Client: Which surface of cytochrome c-556 from Agrobacterium fabrum does this antibody Fv cover?

Target: AGEVEKREGMMKQIGGSMGALAAISKGEKPFDAAAVKAAVTTISTNAKAFPDQFPVGSETGSAAAPAIWENFDDFKAKAAKLGTDADAVLANLPTDQAGVATAMKTLGADCGTCHQTYRLKK

Starting binder: VH: QVQLVQSGAEVKKPGASVKVSCKASGYIFTNNKINWMRQAPGQGLEWMGWINPSDGGTTYADKFQGRVTFTLDTSISTAYMELSRLRSDDTAVYYCAREFGSQKLFAYWGQGTLVTVSS VL: DVVMTQSPLSLPVTLGQPASISCRSSQSLLDSSGKNYLHWYLQKPGQSPQLLIYLASKRVSGVPDRFSGSGSGTDFTLKISRVEAEDVGVYYCMQYGDGRATFGQGTKLEIK

Folding the sequences together gives this model.
């Protein structure tokens, strides 16, 4: 119960964090090491917990593609890759805008790869 | 939402055949196998086999091999189970269920069809 | 064929007390990825079976957390921490290996 709301909230948290990193990487906001750390931590935490919100029985009433439950091992692996890549960024935090841009390329690709397969297209 | 709706109860004599339908809705019919189970009165669940709507492939439990046939009509998203040479001990509720292939489980079941075999 | 053996077959329980149902398989249900393909179903009186626990320990969405599954390989357990009246019915374990499914004999849970 409530899994749809929880996973939508988790994706909103990840999306907001990616937006914060994007703003820094584009120079729209100044480099802020604490903000980068907070954003990447949010991405790591949510990515690792995300598959837990997809139990059998939660398939209907959401934008989640049925492919998730058909290919659950691959879905978990893609979420884990985002989490692992976010942890790698945390272990060697960027010290400037260019470093944030590099981190964004990796994390953004992870987001796109998962959404290409597992977001409901209607 | 996923639904499996089965045909109504049947009364048959020994030696006859019965054909139970299972109409699926709420998902792409060819994506998942349909499994068939039965349950005699007061008894446990018994797996009968499956049919794969993507290619028509079937597997039958050994006990029913030679007496049961699974078929499809994909134009109406319907699976059928036909059991021949009926005996009184074939009296049971028959269920269809959608197989959830990646996790090898049955989350969605039909409502059941009572088949009574009596002389 | 994989044989599934449940115990007990009849389980009278006082309301509010815990219940435990055992399921043993004749072969290991653990695959190379670490998953146990063992599932638990409840059939309430007059209803179709419903999936409660899948892959040995995962609860279906909406199943109360007083239900838990555990075990690996050949020995599995379903526990209900506090039995309620709505838990009455027959519990089945099921394995699904090599494209062939097998159910345990069923455990009838009753309020005494």
């Amino acid at each position: 119960a409530g899994e749809v709301e929880k996973r939508e909230g988790m994706m909103k948290q990840i999306g907001g964090s990616m937006g914060a990193l994007a703003a820094i990487s584009k120079g729209e906001k100044p480099f802020d090491a604490a903000a980068v750390k907070a954003a990447v931590t949010t991405i790591s935490t949510n990515a690792k917990a995300f598959p837990d919100q997809f139990p059998v029985g939660s398939e209907t009433g959401s934008a989640a593609a049925p492919a998730i439950w058909e290919n659950f091992d691959d879905f978990k692996a893609k979420a884990a890759k985002l989490g692992t890549d976010a942890d790698a960024v945390l272990a060697n935090l960027p010290t400037d805008q260019a470093g944030v841009a590099t981190a964004m390329k990796t994390l953004g690709a992870d987001c796109g790869t998962c959404h290409q397969t597992y977001r409901l297209k209607k | 939402q996923v639904q499996l709706v089965q045909s109504g109860a049947e009364v048959k004599k020994p030696g006859a055949s019965v054909k139970v339908s299972c109409k699926a809705s709420g998902y792409i019919f060819t994506n998942n196998k349909i499994n068939w189970m039965r349950q005699a009165p007061g008894q446990g669940l018994e797996w009968m086999g499956w049919i794969n709507p993507s290619d028509g492939g079937t597997t039958y439990a050994d006990k029913f091999q030679g007496r049961v046939t699974f078929t499809l009509d994909t134009s109406i998203s319907t699976a059928y189970m036909e059991l021949s040479r009926l005996r009184s001990d074939d009296t049971a509720v028959y269920y269809c269920a959608r197989e959830f292939g990646s996790q090898k489980l049955f989350a969605y079941w039909g409502q059941g069809t009572l088949v009574t075999v009596s002389s | 064929d994989v044989v599934m053996t449940q115990s007990p077959l009849s389980l009278p329980v006082t309301l509010g007390q815990p219940a435990s149902i055992s399921c043993r398989s004749s072969q290991s249900l653990l695959d190379s990825s670490g998953k146990n393909y063992l599932h638990w179903y409840l059939q309430k009186p007059g209803q179709s079976p419903q999936l409660l626990i899948y892959l040995a320990s995962k609860r279906v969405s909406g199943v109360p957390d007083r239900f838990s599954g555990s075990g690996s390989g050949t020995d599995f357990t379903l526990k209900i921490s506090r039995v309620e009246a709505e838990d009455v019915g027959v519990y089945y374990c099921m394995q699904y290996g090599d494209g062939r499914a097998t159910f345990g004999q069923g455990t009838k849970l009753e309020i005494k």

Consultant: Mainly the loop from P55 to T60 and the largely helical stretch from W69 to D73, along with E3. Every structure and binding outcome here is computed, not measured. Binder residues carry H: or L: for the heavy or light chain, and target residues have no prefix. Numbering is sequential along each chain. Each trial modifies the best design so far, the reference.

Client: Is H:N32->H/H:L105->F/L:G97->L a good idea or a bad one?

Consultant: A bad one; predicted binding drops. In the reference, H:L105 rests against V56, while the other two positions make no lasting contact. The variant has no reliable modelled placement, so the cause is unclear.

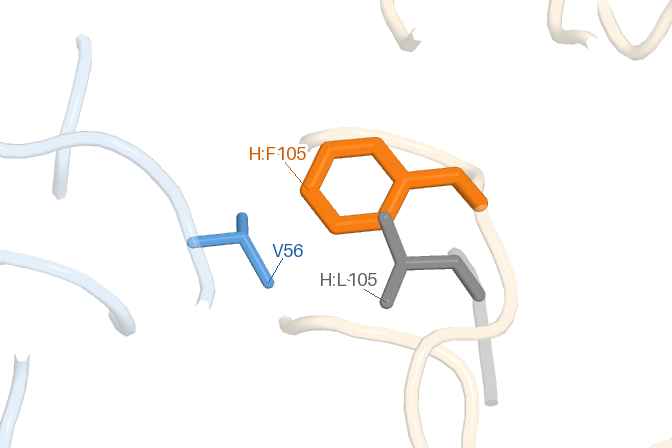
H:L105->F beside V56, with the old side chain gray, the new one orange and the target blue. The close-ups each come from a single predicted structure, whose polar contacts are dashed; only those that persist from model to model count as bonds in the text.

Client: With H:Y108->R/L:Y54->L/L:R59->F, would the binder hold on more firmly?

Consultant: No, less firmly, by prediction. H:Y108 hydrogen-bonds to E59, L:R59 grazes P55, and framework residue L:Y54 covers P55 and V56 while bonding to the V56 backbone. Leucine cannot make that side-chain bond, which may matter, but the new arrangement is too uncertain to tell.

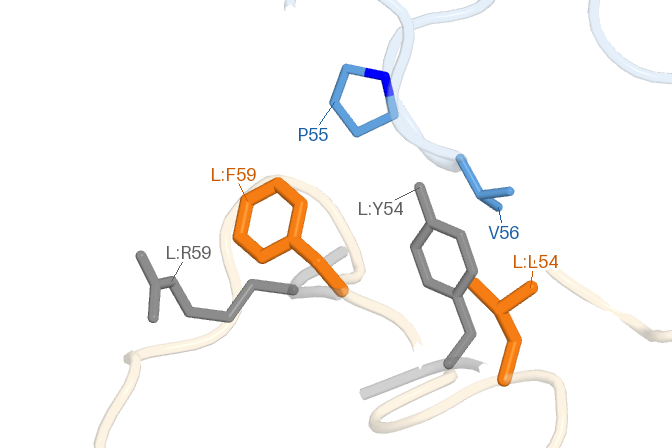
L:Y54->L/L:R59->F near P55 and V56.

Client: Does L:G97->L alone leave binding unchanged?

Consultant: Yes, it is predicted to be about the same. Neither residue engages the target from this CDR-L3 position. Contacts elsewhere shift without net benefit, so the start remains the reference.

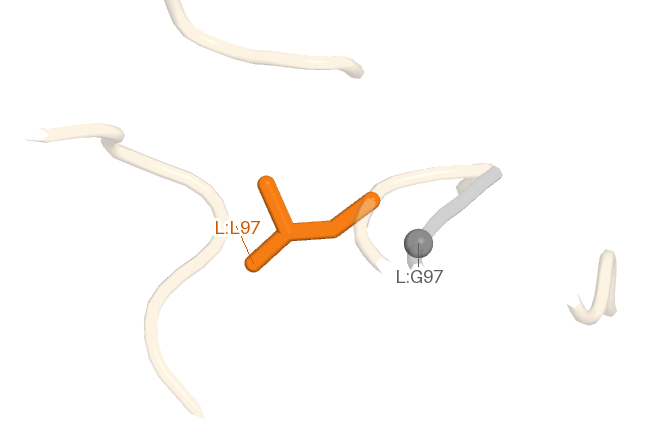
L:G97->L, with no target residue near enough to draw.

Client: Imagine the reference with H:N32->H/H:F100->Q/L:G99->D. How does affinity compare?

Consultant: Predicted affinity is comparable. In CDR-H3, H:F100 lies against V56, E59 and W69; glutamine keeps only W69, adding a bond to its backbone. H:H32 gains a hydrogen bond to E70, perhaps compensating, while L:D99 makes no stable contact.

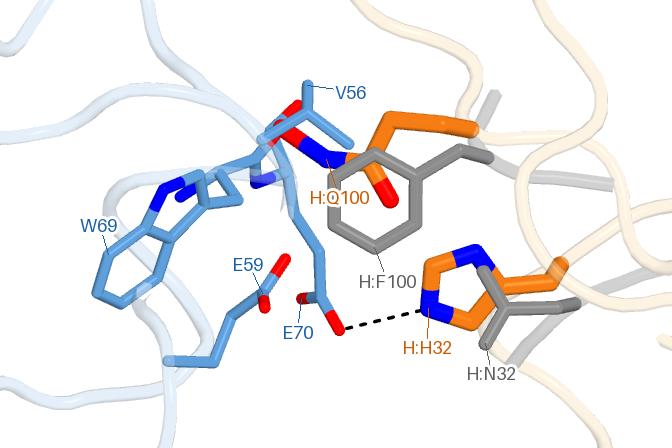
H:F100->Q/H:N32->H with V56, E59, W69 and E70.

Client: I'm worried H:N31->K/H:F100->Y/H:A107->Y might wreck binding. Should I be?

Consultant: No, binding is predicted to improve, and this becomes the reference. H:Y100 keeps a ring against V56 and W69 and adds a hydrogen bond to E59. H:Y107 covers V56 and G57, where alanine only brushed V56. In CDR-H1, H:K31 trades a hydrogen bond to E70 for packing, and H:R98 gains a salt bridge to E70. Fuller coverage and positive charge near an acidic patch plausibly help, though the swaps share the credit.

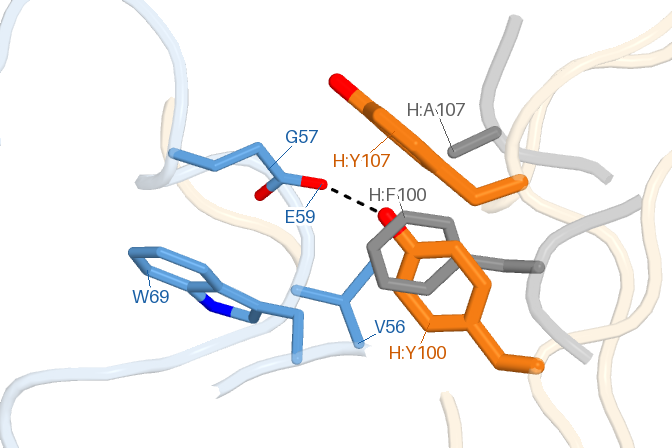
H:F100->Y/H:A107->Y with V56, G57, E59 and W69.

Client: Does H:I28->T/H:G101->P/L:D98->Q improve or worsen binding?

Consultant: It improves predicted binding slightly and is carried forward. None of the old residues holds the target. Now the H:T28 backbone bonds to E70 and H:P101 grazes it, while L:Q98 stays unengaged. H:S102 gains contacts with F72 and D73, possibly because the neighbouring proline stiffens CDR-H3.

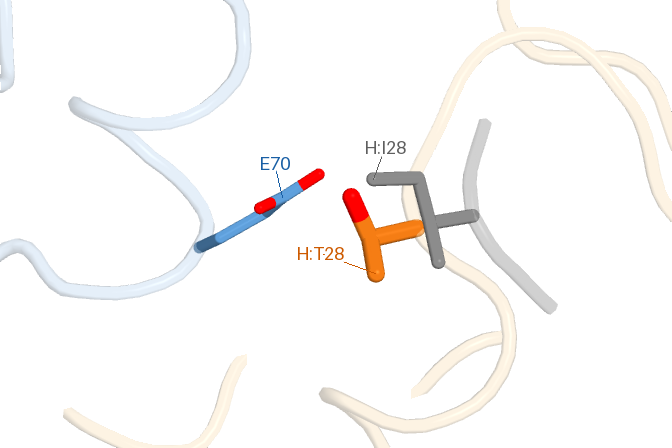
H:I28->T near E70.

Client: H:N32->H/H:L105->F/L:Y96->A: good idea or bad?

Consultant: Neither, really; computed binding holds steady, and the reference stays. H:H32 turns a faint touch on E70 into a hydrogen bond, H:F105 meets V56 as leucine does, and neither L:Y96 nor L:A96 engages the target. Elsewhere, H:K31 gains a salt bridge to E70, but H:Y100 loses V56 and H:S102 loses F72.

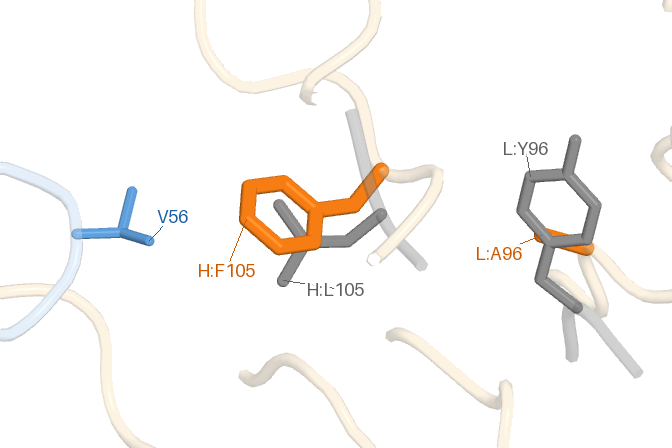
H:L105->F/L:Y96->A with V56.

Client: Would H:N32->H by itself give a firmer hold?

Consultant: Yes, the predicted hold is firmer, making this the reference. The contacts explain little: histidine, like asparagine, only skims E70, while H:Y100 gains packing against E59 and L:V60 eases off V56. The result suggests that the previous trial's other two swaps together cancel this benefit.

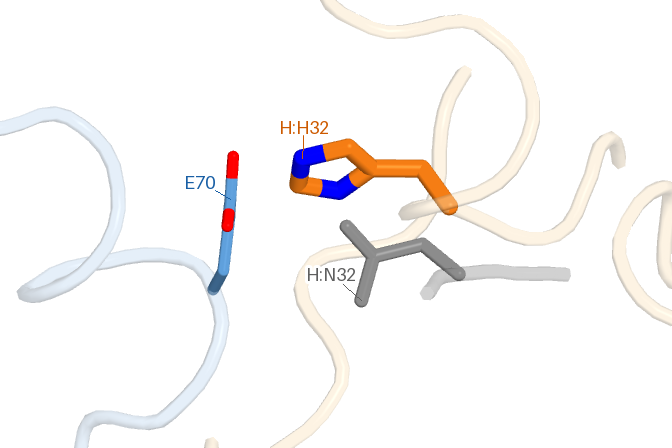
H:N32->H near E70.

Client: Does H:P101->G/H:Y108->N/L:S61->Y leave binding unchanged?

Consultant: Yes, roughly, in the prediction, so it is not kept. The heavy-chain swaps remove only marginal contacts. In CDR-L2, L:Y61 loses serine's hydrogen bond to E3 but spreads over E3, V4 and P55. It retains the backbone bond to V56 and the contacts with G57 and S58.

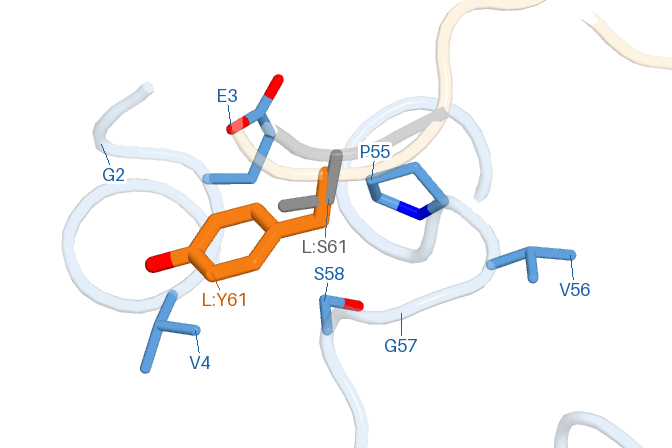
L:S61->Y with E3, V4 and P55 through S58.

Client: Suppose only H:S102->N/L:K35->Y/L:S61->R differs from the reference. How does affinity compare?

Consultant: Predicted affinity is far lower. H:N102 keeps the bonds to the F72 and D73 backbones but stops packing against F72. In CDR-L1, L:Y35 replaces a salt bridge to D73 with a hydrogen bond and packing. L:R61 gains a salt bridge to E3 and a bond to the T60 backbone. Losses around F72 and D73 may outweigh those gains, though the contacts hardly explain so large a fall.

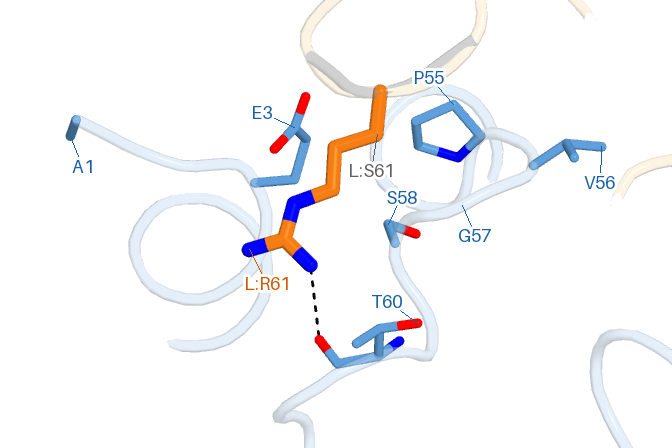
L:S61->R with E3, V56, G57, S58 and T60.

Client: Should I worry about H:K31->N/H:Y100->F/H:P101->G?

Consultant: Yes, binding is predicted to worsen sharply. H:F100 lacks the hydroxyl for bonding to E59 and also loses W69. H:N31 scarcely reaches E70, and H:G101 gives up proline's light contacts. H:S102 shifts its bonds from F72 and D73 to W69 and E70, suggesting that the loop settles differently. No single swap can be blamed.

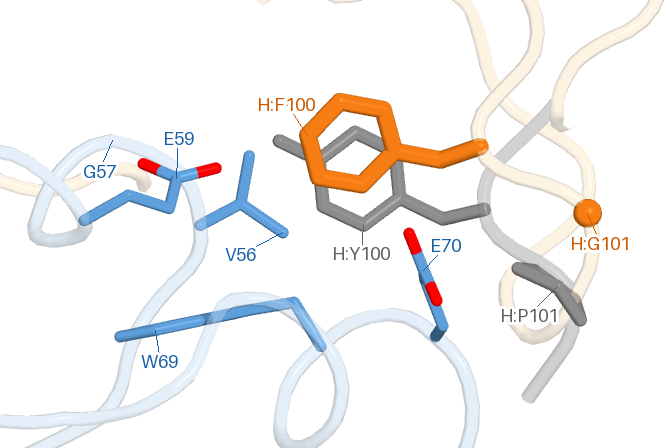
H:Y100->F/H:P101->G with V56, E59, W69 and E70.

Client: Can you tell me whether H:Y108->F/L:V60->Y/L:S61->L improves or worsens binding?

Consultant: It greatly worsens predicted binding. In the reference, H:Y108 skims E59 and T60, L:V60 skims V56 and G57, and L:S61 bonds to E3 and V56. No dependable bound structure emerges for the variant. Losing the E3 bond seems an incomplete explanation, since the variant with L:Y61 tolerates that.

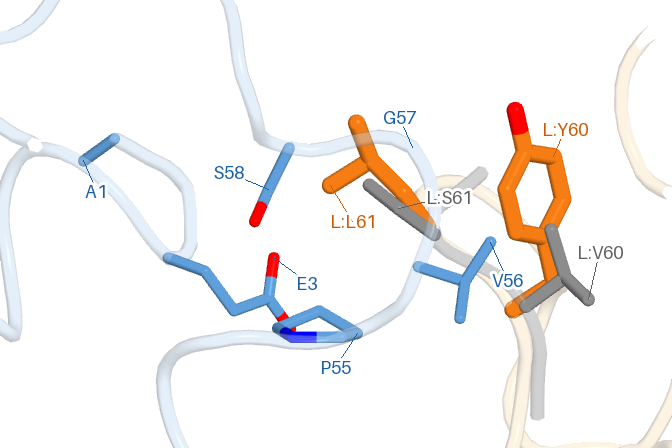
L:S61->L/L:V60->Y with E3 and P55 through S58.

Client: Is H:Y100->N a good idea or a bad one?

Consultant: A bad one; expected affinity falls. Tyrosine lies against V56, E59 and W69 and bonds to E59, whereas asparagine just brushes V56 and W69. H:S102 also loosens its contact with F72 and D73. This lone swap suggests that a short polar side chain cannot span the site.

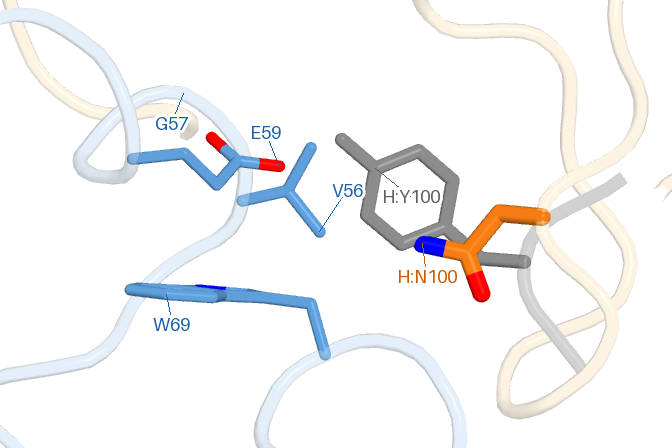
H:Y100->N with V56, G57, E59 and W69.

Client: With H:S54->K/H:Y100->H/L:G97->F, would the hold be firmer?

Consultant: No, the modelled hold is weaker. H:H100 keeps W69 but loses V56 and E59, while the other two positions make no lasting contact before or after. The smaller ring is the likeliest cause, although this trial does not isolate it.

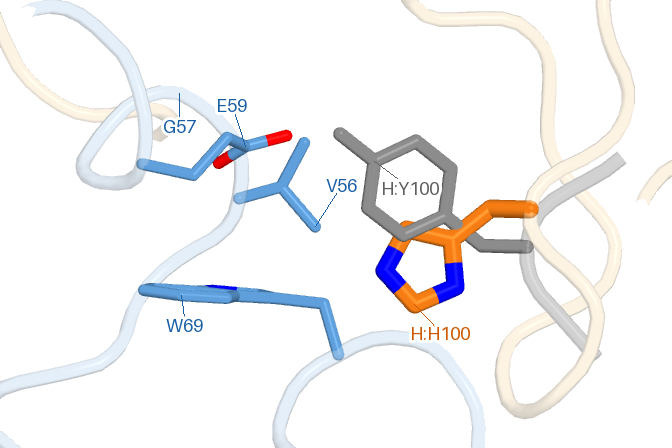
H:Y100->H with V56, G57, E59 and W69.

Client: Which design ranks highest overall?

Consultant: The one carrying H:I28->T/H:N31->K/H:N32->H/H:F100->Y/H:G101->P/H:A107->Y/L:D98->Q. It is predicted to bind far better than the start, with moderate confidence in its interface.

Its sequence: VH: QVQLVQSGAEVKKPGASVKVSCKASGYTFTKHKINWMRQAPGQGLEWMGWINPSDGGTTYADKFQGRVTFTLDTSISTAYMELSRLRSDDTAVYYCAREYPSQKLFYYWGQGTLVTVSS VL: DVVMTQSPLSLPVTLGQPASISCRSSQSLLDSSGKNYLHWYLQKPGQSPQLLIYLASKRVSGVPDRFSGSGSGTDFTLKISRVEAEDVGVYYCMQYGQGRATFGQGTKLEIK

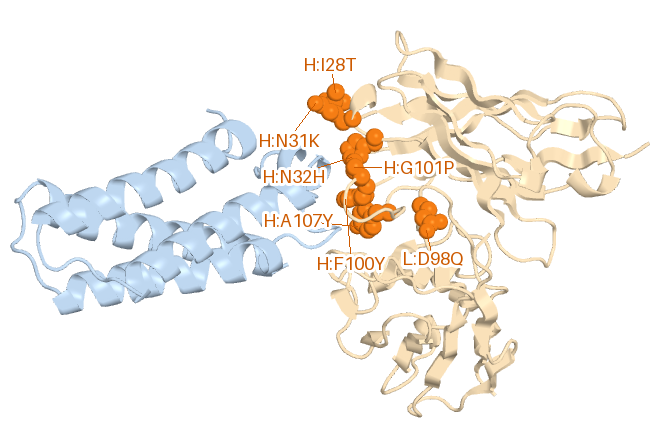
The whole final complex, with the target pale blue, the binder pale orange and side chains that differ from the start as orange spheres.

Client: So what does this target want from a binder?

Consultant: The predictions favor aromatic and nonpolar side chains around V56, supplied by H:Y100, H:L105, H:Y107 and L:Y54. H:Y100 appears especially well suited, with a ring that reaches W69 and a hydroxyl for E59. Along the acidic helical stretch, they favor H:K31 beside E70, L:K35 paired with D73, and small, polar H:S102 against the F72 and D73 backbones, perhaps steadied by H:P101. H:H32 helps despite little direct contact. L:S61 holds E3 and the V56 backbone, though tyrosine is tolerated there in one combination.

They disfavor shrinking H:Y100, and combinations that remove L:Y54, replace H:S102 and L:K35 together, or enlarge both L:V60 and L:S61. Most of these preferences come from grouped swaps; the clearest single-swap support is for H:H32 and H:Y100.